Nanobody design against Ramlibacter holo-[acyl-carrier-protein] synthase

The starting design was a 116-residue nanobody (VHH) with no reliable pose on its target, holo-[acyl-carrier-protein] synthase from Ramlibacter. All structures and binding effects here were computed, not measured, and may be mistaken.

Target sequence: MWATLPAVVGLGIDLVHIPRIEESLRAFGDAFATRLFTEREQADARAVPGREAEGFALRFAVKEATIKALSLSDDGVNWREMEVVAGTGGACRLVLHGVARDKARELGVARALVCWSHEGAYAMATVAAVSDTVGSGR

Starting nanobody: EVQLVESGGGLVQAGGSLRLFCAASGFTLSSFDIAWLRQAPGKRREWVALIDTNGKPWYADSVKDRFTISRDNAKNTVSLQMNSLKPEDTAIYFCARLDKGFIDLWGQGTQVTVSS

In silico complex, binder last:
């Protein structure tokens, strides 16, 4: 029984000051957005006019939390490979591509659970990396 | 200590060319996104060009096809080749290091003056 239970093998949280994202968008525009976010993420973050910085900050927080949950090095990490996909009812999920996906597989991660929220000037996200089974190792 | 130092600025006639250099000490340039920004008198500082950790360049529309950013990992430098210079390109040019899309280190700047 217990040998088949999933386990949390990594956990990450990040808090992002939304005005700092706004400053980067103002200073670098598409150079900021396109370098860090997929086309889908950019479209979703801009879906509500006047709240674009909040949308980008939430996704930024998810990517930072992902790096912490998977113990990824910031050097050489492709942020577009940690894609945040908006769901129904304010939910989101994380889709890993390329090197980020391969590293998650090496760690035994079967899926990532994501939660995000914002209040005032801050966006926050948590990411839990979940294995298929307890004690599975490589 | 961690530093960025710009060089190569100067006076040049319109239509001319100039090459700027940004040298890093205390860290490896290829591990960061590096940008050139400029500030003309009385104007806000604006970005000009950026090179990411994979070596992909990005340019502001105002300089596209005239400026080229490149990185020399062996010398730990980033350069900005500026061709077809216009008086509107007159500014102090700054090199900046970006961490996750935020500037966290500035150079002191080098003056570029384009005369007609």
């Amino acid at each position: 029984m217990w040998a088949t239970l999933p386990a949390v093998v990594g956990l990450g949280i990040d808090l992002v000051h939304i005005p700092r994202i706004e400053e980067s968008l103002r200073a670098f525009g598409d150079a900021f957005a396109t370098r860090l976010f997929t086309e889908r993420e950019q479209a979703d973050a801009r879906a509500v006019p006047g709240r674009e910085a909040e949308g980008f900050a939430l996704r930024f927080a998810v990517k930072e939390a992902t790096i912490k949950a998977l113990s990824l090095s910031d050097d050489g990490v492709n942020w577009r490979e940690m894609e945040v996909v908006a769901g129904t009812g304010g939910a989101c999920r994380l889709v890993l591509h390329g090197v980020a996906r391969d590293k998650a597989r090496e760690l035994g991660v079967a899926r990532a659970l994501v939660c995000w929220s914002h209040e005032g000037a801050y966006a926050m996200a948590t990411v839990a990396a979940v294995s298929d089974t307890v004690g599975s190792g490589r | 200590e961690v530093q960025l130092v710009e060089s190569g600025g100067g006076l040049v006639q319109a239509g001319g060319s100039l090459r700027l250099f940004c040298a890093a000490s205390g860290f490896t340039l290829s591990s960061f996104d590096i940008a050139w920004l400029r500030q003309a008198p009385g104007k806000r500082r604006e970005w000009v060009a950026l090179i990411d950790t994979n070596g992909k360049p990005w340019y502001a529309d105002s300089v596209k096809d005239r400026f080229t950013i490149s990185r020399d990992n062996a010398k730990n430098t980033v350069s900005l080749q500026m061709n077809s210079l216009k008086p509107e390109d007159t500014a102090i040019y700054f090199c900046a290091r970006l961490d996750k899309g935020f500037i966290d280190l500035w150079g002191q700047g080098t003056q570029v003056t384009v005369s007609s």

Numbering runs sequentially along each chain and follows no antibody scheme. Each round was compared with the baseline, the best design up to that point.

Round 1. G101H changed a CDR3 glycine that had no defined contacts, since the starting pose was unresolved. The variant's predicted interaction gained strength over the baseline, and the change was kept. His101 packed against target Leu36, Phe60 and Trp79, its ring probably filling space that glycine could not.

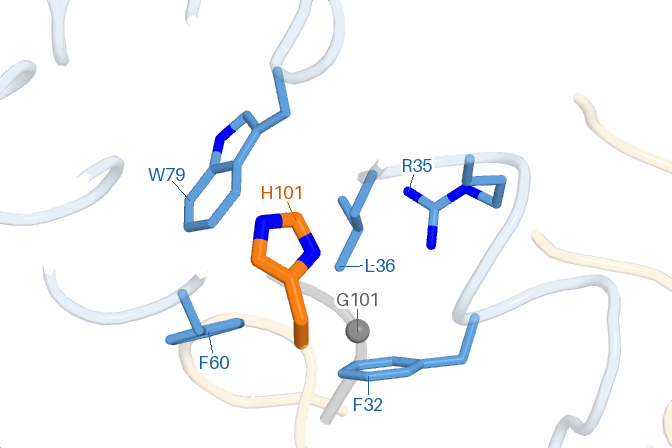
G101H near target Leu36, Phe60 and Trp79, with the old side chain gray, the new one orange and target residues blue. Throughout, dashed lines are the polar contacts of just the one model drawn; only those that persist from model to model count as bonds in the text.

Round 2. W58Y replaced a CDR2 tryptophan that lay against target Arg35. The predicted binding call was a loss, and Trp58 stayed. The variant had no dependable pose. A smaller, more polar ring may have covered the arginine less well.

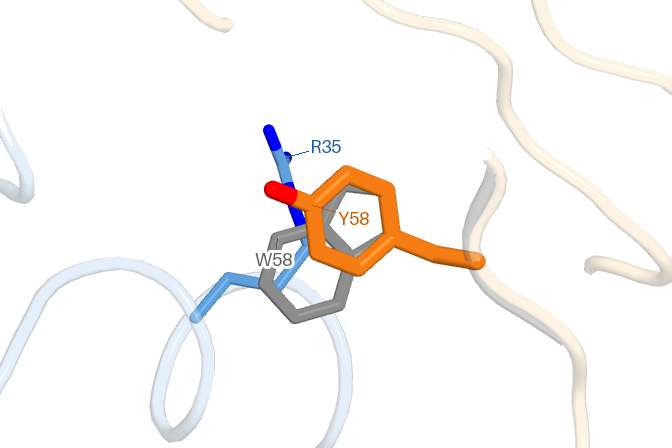
W58Y overlaid on the baseline pose, beside target Arg35.

Round 3. W58Q put glutamine in place of the same tryptophan against target Arg35. The target was predicted to be engaged worse than by the baseline, and the change was dropped. The pose was again uncertain. Together with tyrosine, this suggested that the position prefers a largely nonpolar side chain.

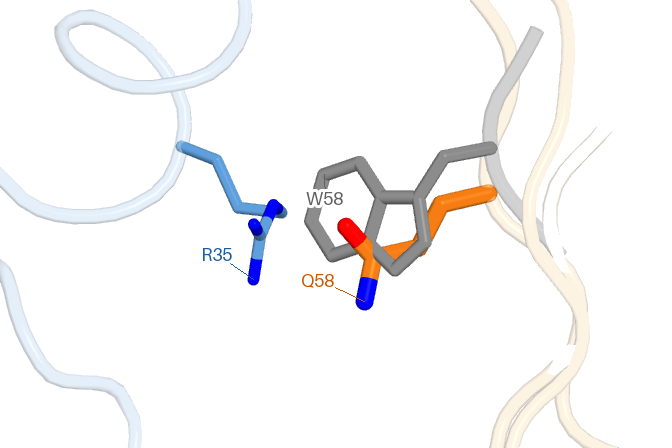
W58Q beside target Arg35.

Round 4. H101R replaced the histidine resting on target Leu36, Phe60 and Trp79. In the model it impaired binding, so His101 remained. No clear pose emerged. A long, charged side chain probably suited this hydrophobic patch less than a compact ring did.

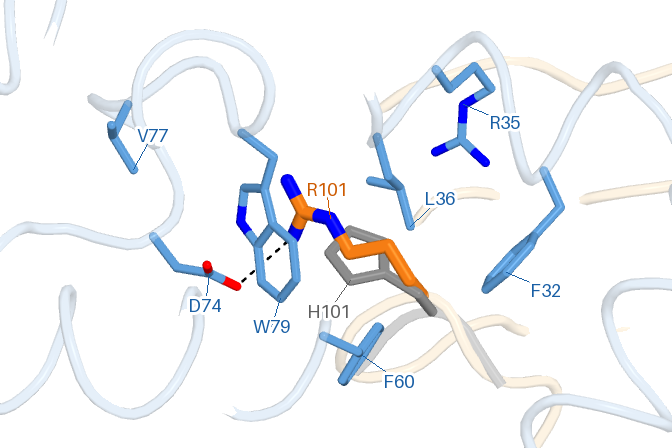
H101R near target Leu36, Phe60 and Trp79.

Round 5. L50S shortened a CDR2 leucine that packed against target Arg35. The change seemed to strongly disfavor predicted complex formation and was discarded. The binder no longer had a settled placement, perhaps because serine removed nonpolar bulk supporting this side of the interface.

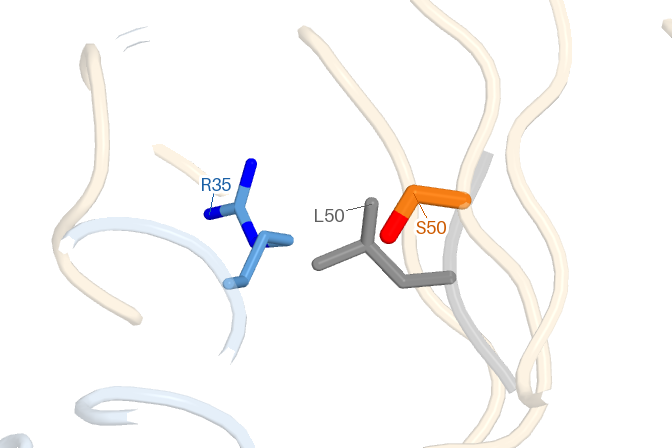
L50S beside target Arg35.

Round 6. F102L changed a CDR3 phenylalanine that contacted target Arg20, Ile21 and Phe60. The prediction flagged a possible large affinity gain, and the variant became the baseline. Leu102 kept those partners and added target Phe32. A branched aliphatic side chain probably fitted between them better than a rigid, flat ring.

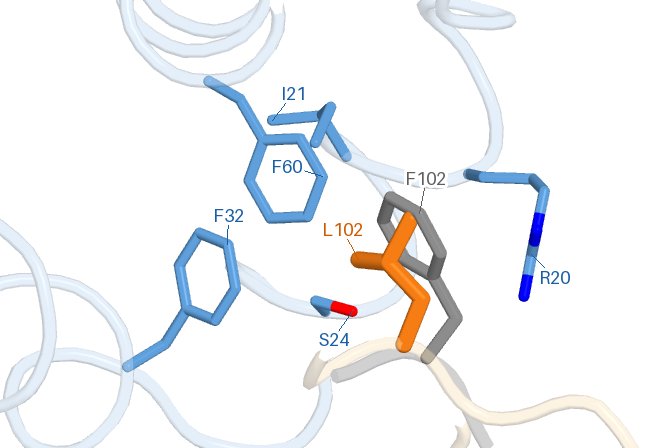
F102L among target Arg20, Ile21, Phe32 and Phe60.

Round 7. N54R replaced a CDR2 asparagine with no persistent target contact. The predicted interaction kept about the strength of the baseline, and Asn54 stayed. Arg54 lay against target Asp75 and hydrogen-bonded to its backbone. The cost of ordering a flexible side chain may have offset these contacts.

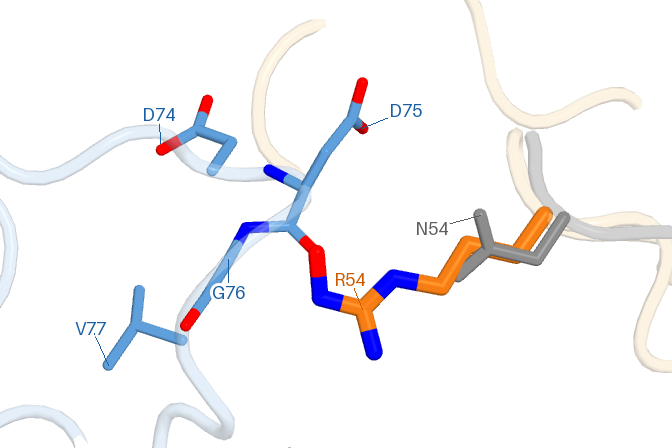
N54R near target Asp74, Asp75 and Gly76.

Round 8. L50N, L102N and D104N were made together. Binder Leu50 had grazed target Phe28 and Arg35, Leu102 had packed among target Arg20, Ile21, Phe32 and Phe60, and Asp104 had brushed target Arg20. The predicted call was a large loss, and none was kept. The pose became unreliable. A polar amide in the hydrophobic site at 102 was a plausible cause, but the three effects could not be separated.

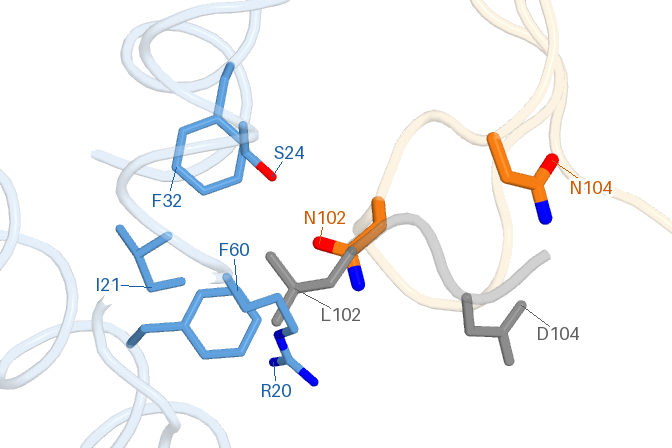
L102N and D104N near target Arg20, Ile21, Phe32 and Phe60.

Round 9. W58M, K100R and D104S were combined. Binder Trp58 had rested on target Arg35, Lys100 had formed a salt bridge with target Glu64, and Asp104 had only grazed target Arg20. The model had the target engaged better than by the baseline, and all three were carried forward. Met58 still packed against Arg35, and Ser104 still brushed Arg20. Arg100 lay against Glu64 and formed salt bridges with both it and target Asp74. Its broad guanidinium group may suit this acidic pair, though no change was tested alone.

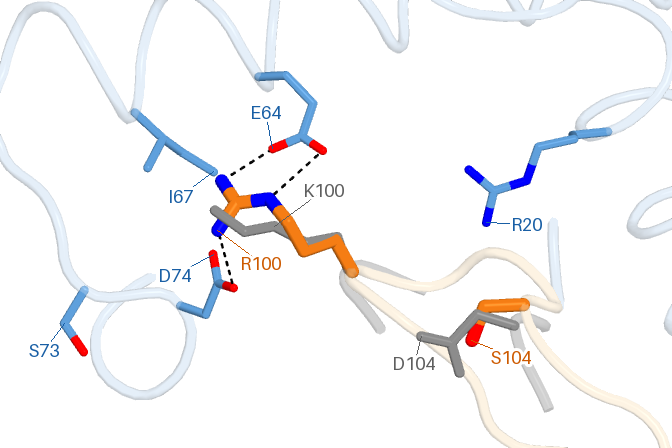
K100R and D104S near target Arg20, Glu64 and Asp74.

Round 10. N54R, L102E and S104W came together. Binder Asn54 had no lasting contact, and Ser104 grazed target Arg20. Leu102 sat among target Arg20, Ile21, Phe32 and Phe60, with a backbone hydrogen bond to Arg20. The set severely impaired predicted binding and was dropped. No trustworthy pose remained. N54R had been neutral on an earlier baseline, so suspicion fell on a buried charge at 102, added bulk at 104, or both.

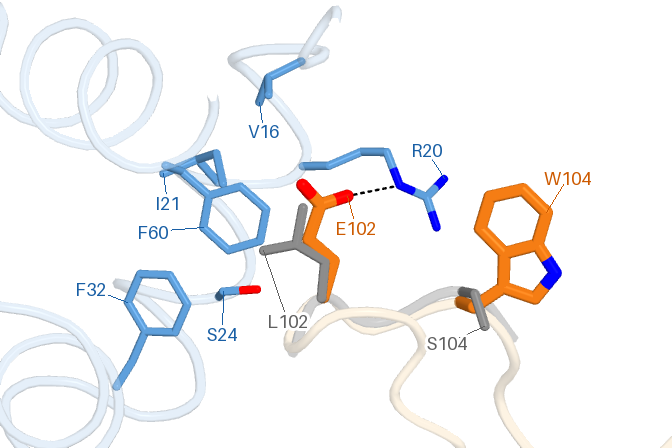
L102E and S104W near target Arg20, Ile21, Phe32 and Phe60.

Round 11. G55D changed a CDR2 glycine that made no consistent target contact. It seemed to leave predicted complex formation essentially unaffected and was not adopted. Asp55 also stayed clear of the target, which probably explains the result. Elsewhere, binder Asp33 gained a salt bridge with target Arg35, without evident benefit.

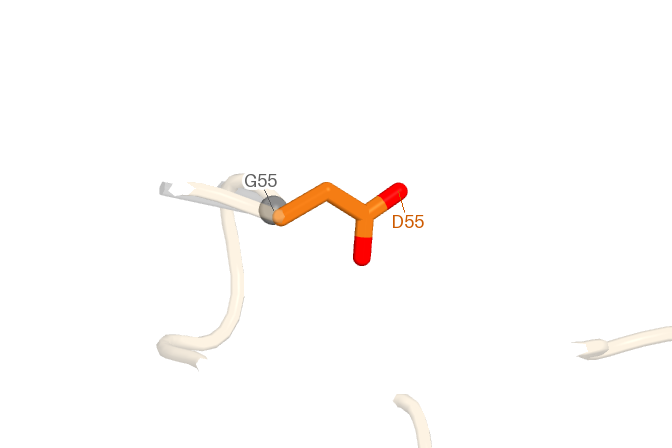
G55D, with no target residue close enough to be drawn.

Round 12. L102F restored phenylalanine where leucine packed against target Arg20, Ile21, Phe32 and Phe60 and made a backbone hydrogen bond to Arg20. The prediction flagged a possible large affinity loss, so Leu102 stayed. The pose became uncertain. This mirrored round 6 and again suggested that side-chain shape matters here as well as hydrophobicity.

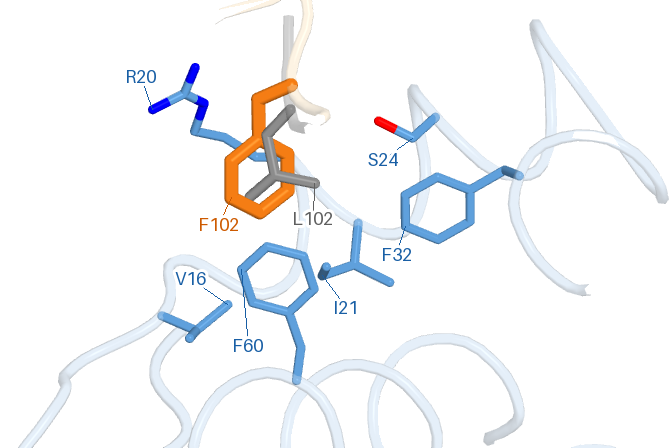
L102F among target Arg20, Ile21, Phe32 and Phe60.

Round 13. N54Y, R100Y and I103L were introduced together. Binder Asn54 lacked a stable contact, and Arg100 bridged target Glu64 and Asp74. Ile103 packed against target Glu23 and Phe28, with its backbone hydrogen-bonded to target Arg20. The predicted interaction lost much strength against the baseline, and the set was discarded.

Tyr54 hydrogen-bonded to the backbone of target Asp75 and Gly76, while Leu103 kept the old contacts and added a backbone hydrogen bond to target Ser24. Tyr100 only skimmed target Phe60, Glu64, Asp74 and Trp79. Binder Asp33 paired with target Arg35, but binder Leu37 left target Ala27 and binder Trp106 lost its hydrogen bond to target Glu23. Losing the salt bridges at 100 probably contributed, though that change was not isolated.

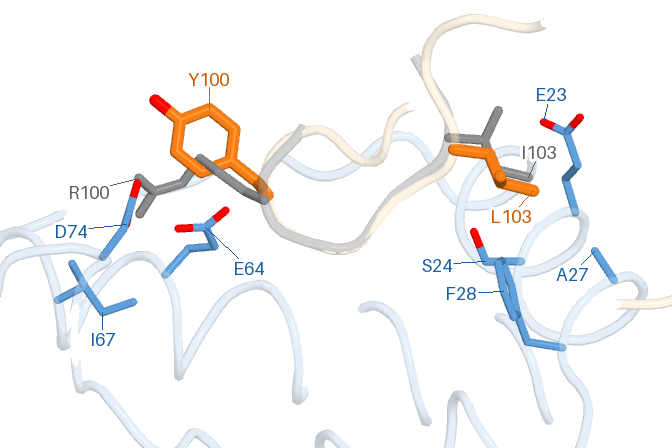
I103L and R100Y near target Glu23, Phe28, Glu64 and Asp74.

Round 14. I103V trimmed the isoleucine that touched target Glu23 and Phe28 and made a backbone hydrogen bond to target Arg20. The predicted call was no appreciable change, and Ile103 was retained. Val103 kept Arg20 and Phe28 but lost Glu23. Binder Leu37 gained target Phe28, binder Met58 gained target Ala31, and binder Arg44 moved away from the like-charged target Arg26. These small shifts may have balanced out.

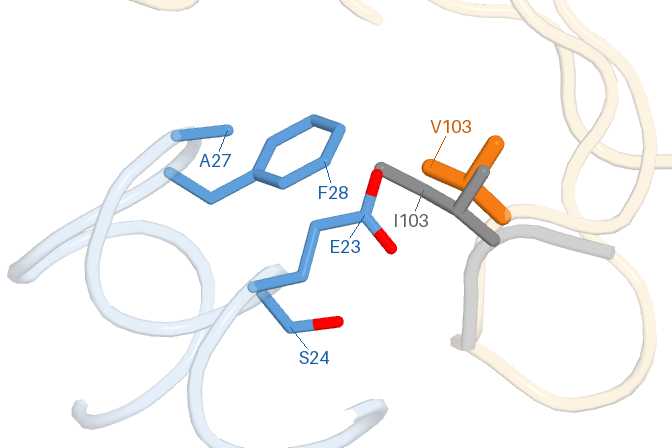
I103V beside target Glu23 and Phe28.

Round 15. L50Y enlarged the leucine that lightly touched target Phe28 and Arg35. The target was predicted to be engaged about as well as by the baseline, so Leu50 stayed. Tyr50 only grazed Arg35. Given the serine result, the position may need bulk more than a particular contact, although such light contacts explain little.

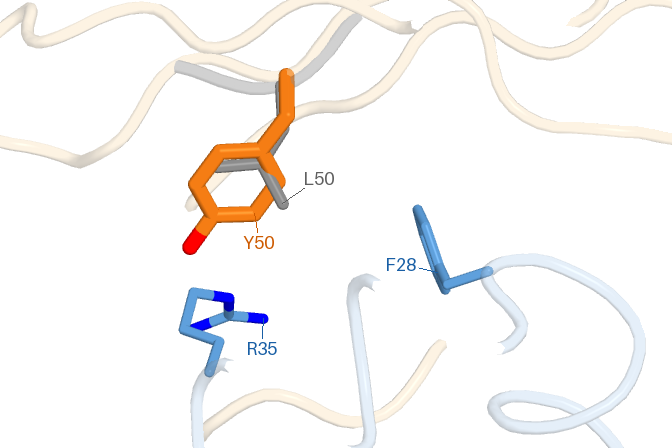
L50Y near target Phe28 and Arg35.

Round 16. L98Y replaced a CDR3 leucine that packed against target Phe28. In the model it greatly impaired binding and was not kept. No reliable pose was found. The larger, hydroxyl-bearing ring may have crowded Phe28 or disturbed the base of the loop.

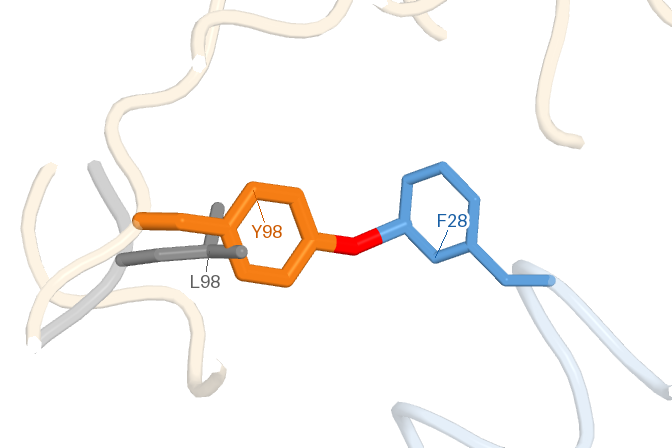
L98Y beside target Phe28.

The best design overall came from round 9 and carried W58M, K100R, G101H, F102L and D104S. It had a confidently modelled interface and was predicted to bind far better than the start.

Final nanobody: EVQLVESGGGLVQAGGSLRLFCAASGFTLSSFDIAWLRQAPGKRREWVALIDTNGKPMYADSVKDRFTISRDNAKNTVSLQMNSLKPEDTAIYFCARLDRHLISLWGQGTQVTVSS

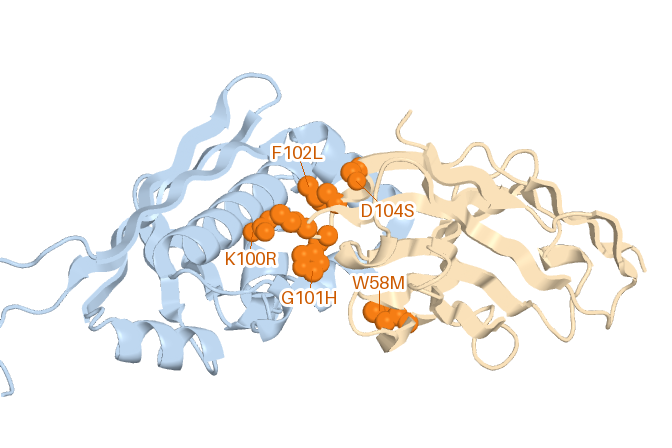
The final complex, with the target pale blue, the binder pale orange and side chains that differ from the start as orange spheres.

The predictions favored a binder whose CDR3 carried the interface across a largely helical target surface. At binder position 102 they favored leucine against target Arg20, Ile21, Phe32 and Phe60. At 101 they favored histidine, which packed against target Leu36, Phe60 and Trp79 and hydrogen-bonded to Trp79. A positive side chain at 100 suited target Glu64 and Asp74, with arginine reaching both. Target Phe28 was met by leucine at 98 and isoleucine or valine at 103, and the backbone at 102 and 103 hydrogen-bonded to target Arg20. Around this core, the models favored tryptophan or methionine at 58 against target Arg35, and leucine or tyrosine at 50. Framework Leu37, Trp47 and Trp106 added contacts with target Ala27, Phe28 and Glu23 respectively, but were never varied.

The predictions argued against phenylalanine at 102, glycine or arginine at 101, tyrosine at 98, serine at 50, and tyrosine or glutamine at 58. Polar or charged residues at 102 and tyrosine at 100 also looked unfavorable, though only within combined changes. The single changes tried at 54 and 55 offered no predicted gain.